# Side-chain swaps in a nanobody against acylpyruvase

The target, an acylpyruvase from Ignavibacteria: MNAEVPGNTAVGKGEPIIFLKPPTAILREGKPIRYPSLTKSLHHELELVALLGGGPPGAPADVRVLGYGIGLDMTLRDVQERMKAKGLPWAVAKGFDGSAPVSDFVPAESIPDPVHLEMRLSVNGRLRQHGSTGDMIFTVDEIISYLSGIFTLRPGDLIFTGTPSGVGPVVPGDEIVGEISGIGRVSFRVE

The starting nanobody: QVQLQESGGGLVQAGGSLRLSCTASGRTSIINSMGWFRQAPGKDREFVAAINRFLGTTDNAGSVKGRFTISRDNAKNTVYLQMNSLKPEDTAVYYCAARLGPLTQDTQDKAYWGQGTQVTVSS

Predicted starting complex, target first:
Amino acid sequence: MNAEVPGNTAVGKGEPIIFLKPPTAILREGKPIRYPSLTKSLHHELELVALLGGGPPGAPADVRVLGYGIGLDMTLRDVQERMKAKGLPWAVAKGFDGSAPVSDFVPAESIPDPVHLEMRLSVNGRLRQHGSTGDMIFTVDEIISYLSGIFTLRPGDLIFTGTPSGVGPVVPGDEIVGEISGIGRVSFRVE
Amino acid sequence: QVQLQESGGGLVQAGGSLRLSCTASGRTSIINSMGWFRQAPGKDREFVAAINRFLGTTDNAGSVKGRFTISRDNAKNTVYLQMNSLKPEDTAVYYCAARLGPLTQDTQDKAYWGQGTQVTVSS
């Protein structure tokens, strides 16, 4: 299960906005992001990703964060805007094949303070997104607590936790580089 | 790590009421269910009631349905058990419990626990 919290800014805490990407959305480093013919506006969104593992025996939790990684919430922005205008689901805009490029994960214990990580995304060497996980309205733990009351979370599930400002378009030929302090960097080419 | 602190127990006559409170402290963001179990002397610990902190949905054991009401105050990380129409068979130590995931009779080995508060219902 791949859950995302789009736009983590608000006055006061409401409930997080959740959408799902299917497993076929996952794209590993070494493979390109295919530019879908359906869209004229493919956008990047840099996100901290939590990999869930099972709770240890006797733990007061069904799951826990096993690791952290870097992900991109690739979005068909024109499709999304049409769906929003009609009050329709966003599954096509968010869940297409390769819409969740993701790095390898570092162990959770190597990131003792996941709310103070610097996030940077560049396209062709030019900085596009720059922010901090400290700007998130909902922490990773809060997202997991919310989701576990609605869905059965399982080991292997990925939680995309939202993106900083500066989302924008890419075109075939672009190279996207994402970096999150303490985790490393990930690179994807658009084709 | 979560700590749970109960209060509100005591001695009450049959037909009376008590309100139990349980306040969570520590890393409360890692739990979404809170509730109550009870244990009478010589008996197994039994589920009483639970509430999901985000959804507000509740679950009550059949033996207390209609008499006990669980509620929450998320700003204070507190849940309450309003116990009305108390009977001598309600006499027990009442324990607060919390976990990430459903809180039921079958998940009690996977929960944080309070120290318990005694409720005694006299005839």

The site is a target helix bearing D141, S145, Y146 and S148, together with a neighboring loop bearing P60, A61 and D62. The nanobody's CDR1 and CDR2 loops meet the helix, and CDR3 reaches across to the loop. Numbering runs sequentially along each chain, without an antibody scheme.

Every structure and binding effect here is computed rather than measured. Each step swaps nanobody residues in the working design, the best so far, and is compared with it.

## R27->K + N32->D + K110->E

If we make R27->K + N32->D + K110->E, do we lose affinity? Yes, predicted affinity falls sharply. In CDR1, R27 forms a salt bridge with target D141, and N32 hydrogen-bonds to target S148 and the backbone of S145. K110 in CDR3 only grazes the target loop. Aspartate lacks asparagine's hydrogen-bond donor, and added negative charge may suit this acidic site poorly. The variant has no reliable pose, so its contacts are unknown, and the starting design stays.

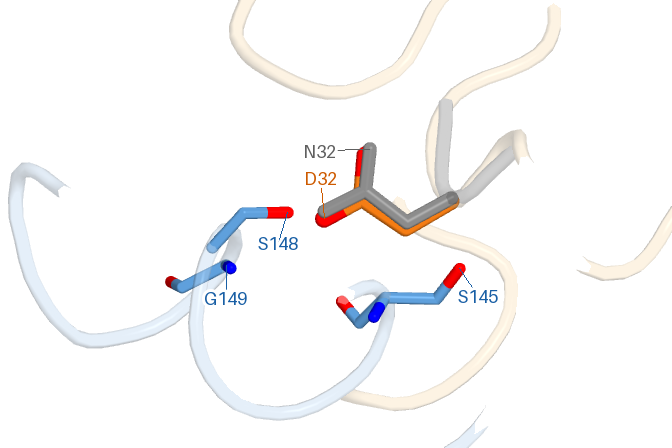
N32->D, overlaid on the working design's pose near target S145, S148 and G149, with the old side chain gray, the new one orange and target residues blue. Each close-up shows one of several predicted models, with close polar atoms joined by dashes; the text follows the consensus of the predictions, so the two can differ.

## G101->Q

Can we order G101->Q without worrying about losing binding? No, binding is predicted to drop. G101 in CDR3 lightly touches target D62 and S148. Glycine may supply a backbone bend or clearance that glutamine cannot, though the variant's pose is too uncertain to tell. G101 stays.

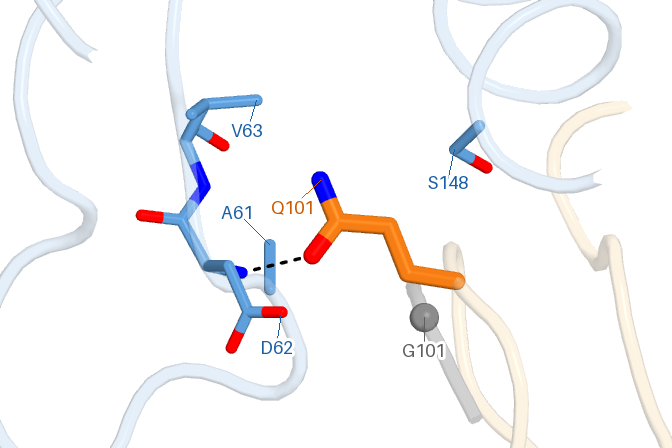
G101->Q beside target A61, D62, V63 and S148.

## A111->V

After A111->V, does binding go down? Yes, it goes down in the prediction. A111 in CDR3 just brushes target P60, too faint a contact to explain the loss, and valine's position is unresolved. Its branched side chain might disturb CDR3's shape, and it is not kept.

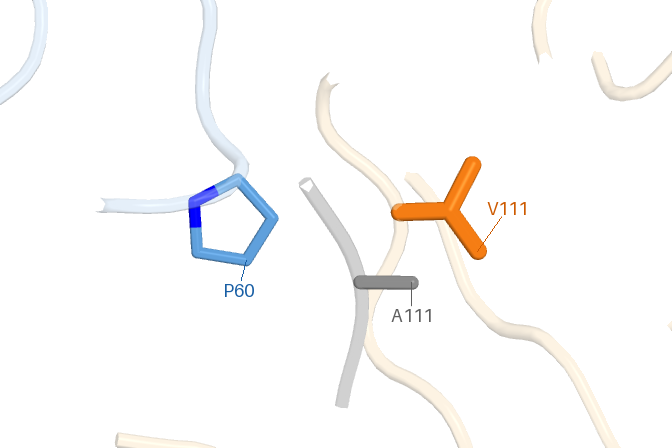
A111->V beside target P60.

## R99->M

Does R99->M cost us affinity? Yes, computed affinity falls. R99 in CDR3 rests against target P60 and forms a salt bridge with D62. Methionine is long but uncharged, so it cannot make that bridge. This is a plausible cause, although no dependable pose confirms it. R99 remains.

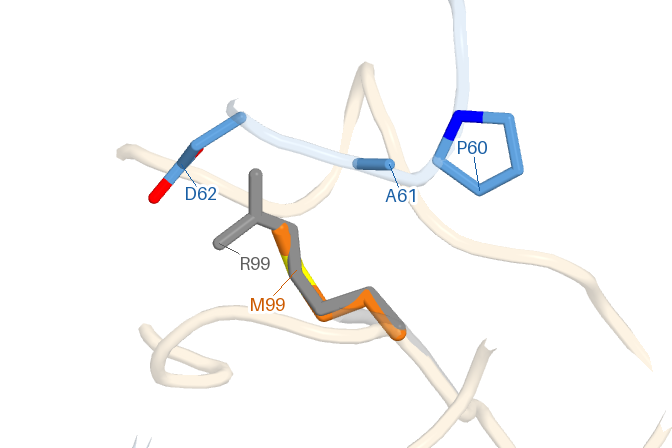
R99->M, overlaid on the working design's pose near target P60, A61 and D62.

## S29->R + I31->T + R99->K

Can we order S29->R + I31->T + R99->K and count on keeping binding? No, binding is expected to drop. In CDR1, the backbone of S29 hydrogen-bonds to target S145, which I31 only skims. Lysine keeps R99's charge but lacks its broad guanidinium group for pairing with target D62. With the swaps combined and the pose uncertain, none can be singled out, and all are dropped.

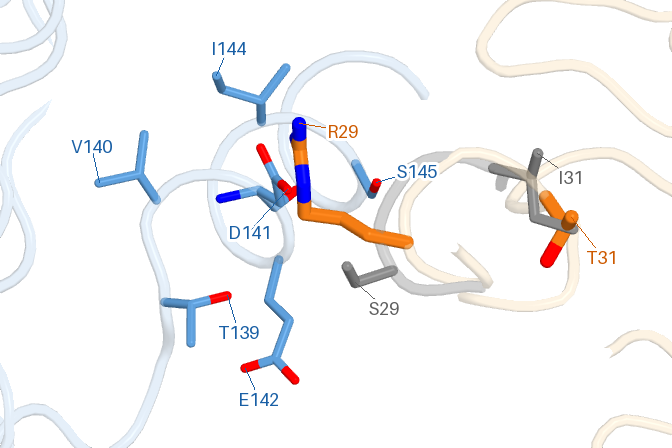
S29->R + I31->T, overlaid on the working design's pose near target D141, E142, I144 and S145.

## I31->L + T57->S + R99->A

After I31->L + T57->S + R99->A, does binding weaken? Yes, modelled binding weakens, and the set is discarded. I31 lies at the edge of contact, and T57 in CDR2 makes no lasting contact. Alanine removes R99's charge and its reach toward target D62. That suspect fits the R99->M result, but it is not isolated here, and no clear pose emerges.

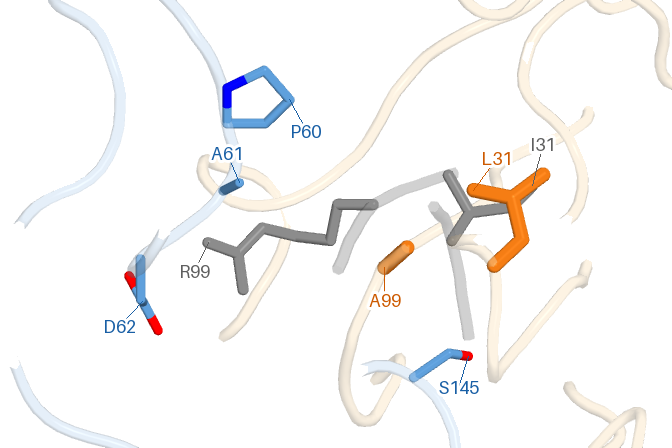
R99->A + I31->L near target P60, A61, D62 and S145.

## I31->V + F54->V + A98->P

If we make I31->V + F54->V + A98->P, do we lose affinity? Yes, predicted affinity falls steeply. F54 in CDR2 lays its ring against target S145 and Y146, a surface valine is probably too short to cover. I31 and A98 touch the target only faintly, but proline at 98 could distort the base of CDR3. The variant cannot be placed reliably and is set aside.

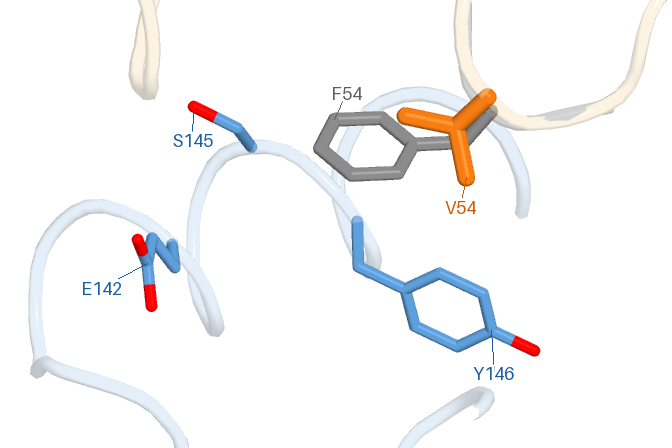
F54->V, overlaid on the working design's pose near target E142, S145 and Y146.

## I31->N

Can we order I31->N without risking binding? No, a large drop is predicted. I31's light touch on target S145 does not account for this, and asparagine has no trustworthy placement. Isoleucine's hydrophobic bulk may help hold CDR1 in shape. I31 stays.

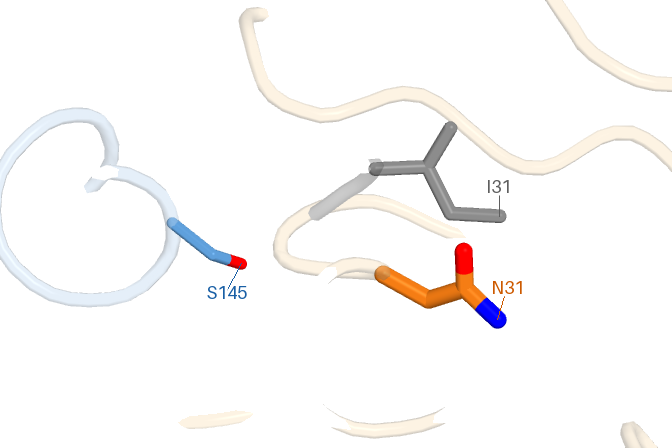
I31->N beside target S145.

## I31->P + G101->Y + P102->Q

After I31->P + G101->Y + P102->Q, does binding go down? Yes, computed binding goes far down. I31 grazes target S145, while G101 and P102 graze target D62. Adding a proline to CDR1 while removing a glycine and a proline from CDR3 could reshape both loops. No settled pose tests that idea, and the working design is unchanged.

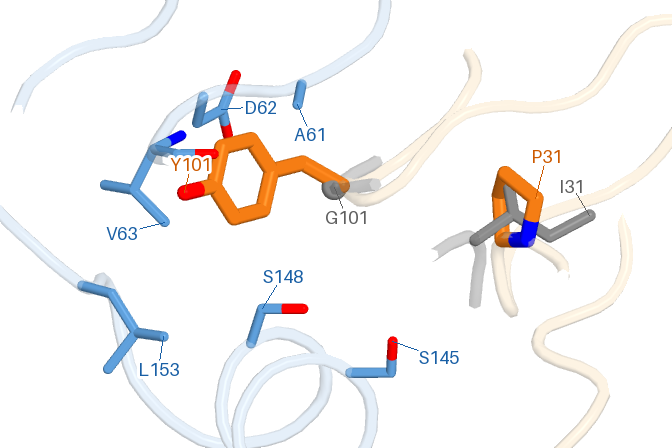
G101->Y + I31->P, overlaid on the working design's pose near target D62, V63, S145 and S148.

## N32->Q

Do we lose affinity with N32->Q? Yes, predicted affinity plunges. N32 nestles against target S145 and hydrogen-bonds to its backbone and to S148. Glutamine carries the same amide one carbon farther out, suggesting that reach matters as well as chemistry, though its own contacts are unknown. N32 is retained.

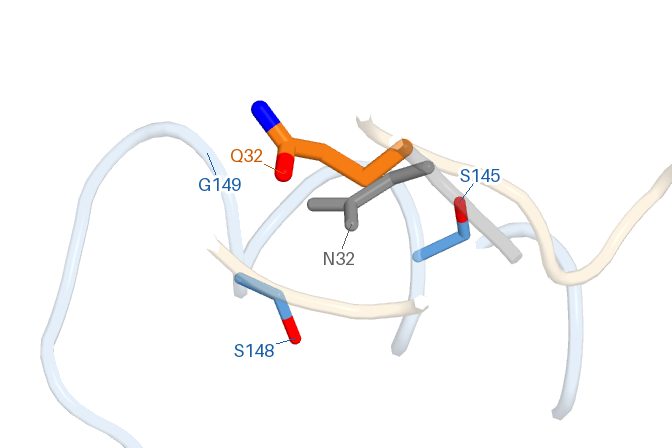
N32->Q beside target S145, S148 and G149.

## L100->V + P102->K + T107->D

Can we safely order L100->V + P102->K + T107->D? No, binding is expected to drop heavily. In CDR3, L100 leans on target A61 and S145 and makes backbone hydrogen bonds with P60 and D62. P102 is peripheral, and T107 has no persistent contact. Valine may be too short to fill leucine's space, but the pose is uncertain and the other swaps could contribute. None is kept.

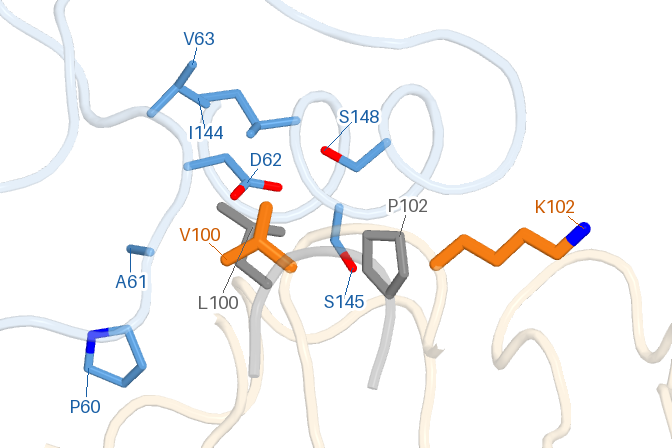
L100->V + P102->K near target P60, A61, D62, I144 and S145.

## N32->H + L100->W + Y112->V

After N32->H + L100->W + Y112->V, does binding decline? Yes, it declines in the model. Histidine changes the geometry N32 presents to target S145, tryptophan may be too bulky for L100's space, and valine removes the Y112 ring that rests on target P60. Any of these could matter, and no reliable pose separates them. The working design stands.

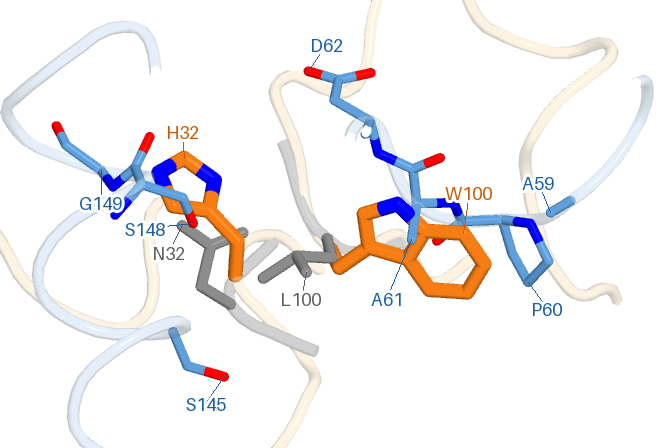
L100->W + N32->H, overlaid on the working design's pose near target P60, A61, D62, S145 and S148.

## G101->Y + K110->F + A111->Y

If we make G101->Y + K110->F + A111->Y, do we lose affinity? Yes, computed affinity falls a long way. These CDR3 residues only skirt the target around P60 and D62. Large rings might crowd that edge or refold CDR3, consistent with the losses from enlarging G101 or A111 alone. The new contacts are unresolved, and the set is dropped.

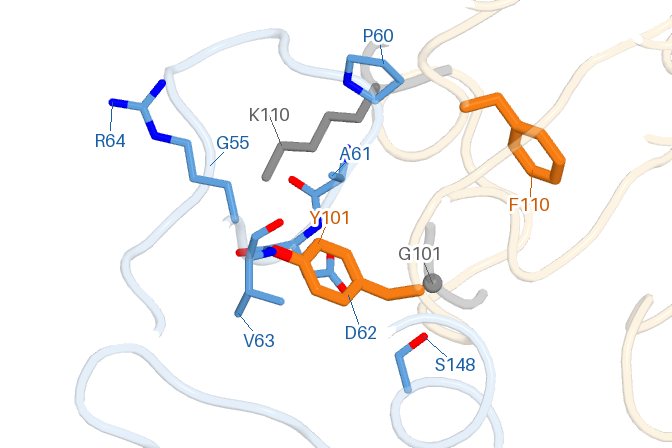
G101->Y + K110->F, overlaid on the working design's pose near target P60, A61, D62 and S148.

## L100->S

Can we order L100->S without worrying about losing binding? No, predicted binding drops. Serine could still offer backbone hydrogen bonds to target P60 and D62, but it lacks leucine's hydrophobic bulk against A61 and S145. Lost packing is a likely reason, though the pose is doubtful. The swap is not kept.

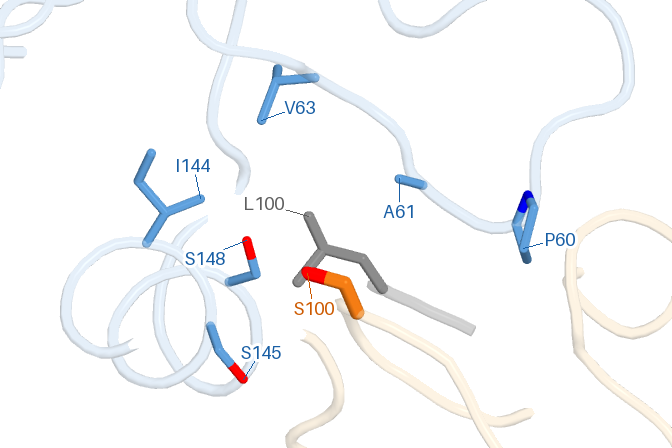
L100->S near target P60, A61, I144 and S145.

## F54->W

After F54->W, does binding go down? No, predicted binding goes up. F54 covers target S145 and Y146, whereas W54 spreads across P16, F138, E142 and Y146 and hydrogen-bonds to S145. The larger ring and its NH donor probably suit this broad, partly aromatic patch.

The rest of the interface adjusts. Nanobody S29 trades its backbone bond to target S145 for a hydrogen bond to D141, and the I31 backbone now bonds to S145. Nanobody N32 loses its bond to target S148, and nanobody L55 leaves target I150. W54 joins the working design.

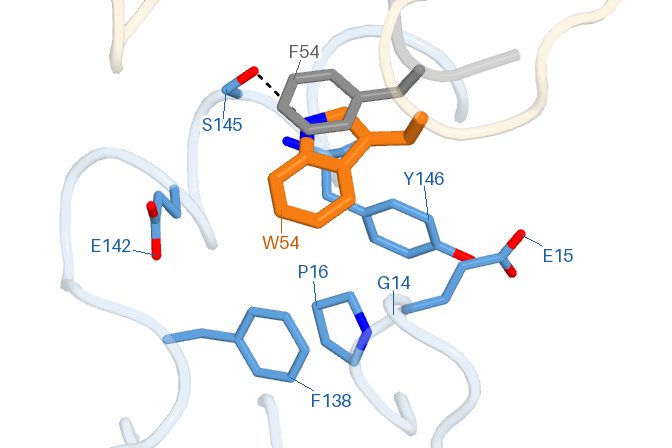
F54->W beside target P16, F138, E142, S145 and Y146.

## S33->T + L100->M + Q108->A

If we make S33->T + L100->M + Q108->A, do we lose affinity? No, we are predicted to gain it. With W54 present, L100 sits against target I144 and S148. M100 keeps I144 and reaches A61, D62 and V63 in place of S148. Its flexible, unbranched chain may fit between helix and loop better than the other side chains tried there.

Positions 33 in CDR1 and 108 in CDR3 make no steady contact before or after. M100 is thus the likeliest contributor, but no variant isolates it. All three swaps carry forward.

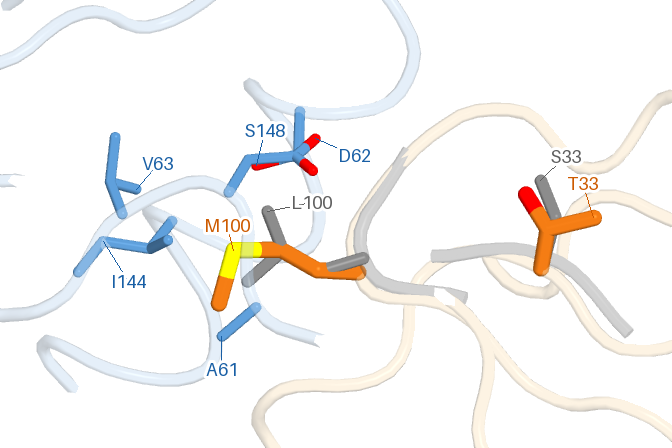
L100->M + S33->T, with target A61, D62, V63, I144 and S148.

## The resulting design

The best design overall carries S33->T + F54->W + L100->M + Q108->A. Its predicted binding is far better than the starting design's, and its modelled interface is moderately confident.

Its sequence: QVQLQESGGGLVQAGGSLRLSCTASGRTSIINTMGWFRQAPGKDREFVAAINRWLGTTDNAGSVKGRFTISRDNAKNTVYLQMNSLKPEDTAVYYCAARMGPLTQDTADKAYWGQGTQVTVSS

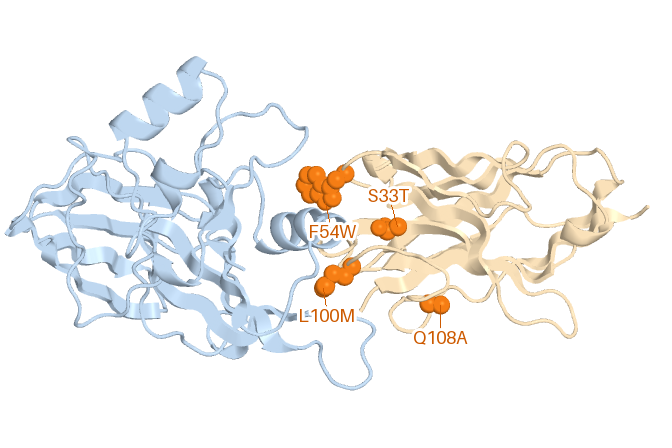
The whole final complex, with the target pale blue, the nanobody pale orange and side chains that differ from the start as orange spheres.

## What this target wants from a binder

The predictions favor a large aromatic with a hydrogen-bond donor at nanobody position 54, covering target P16, F138, E142 and Y146 and bonding to S145. At position 100 they appear to favor a flexible hydrophobic chain spanning target V63 and I144.

Around these, the favored design keeps R27 and R99 paired with target D141 and D62. Its S29 hydrogen-bonds to target D141, while N32's short amide and the I31 backbone bond to target S145. Nanobody I30 supplies hydrophobic packing on target D141 and I144, and the Y112 ring covers target P60.

The predictions argue against removing R99's charge, lengthening N32, making I31 or position 100 polar, and enlarging G101 or A111. Even residues with little target contact can be costly to swap, perhaps because they shape the binding loops.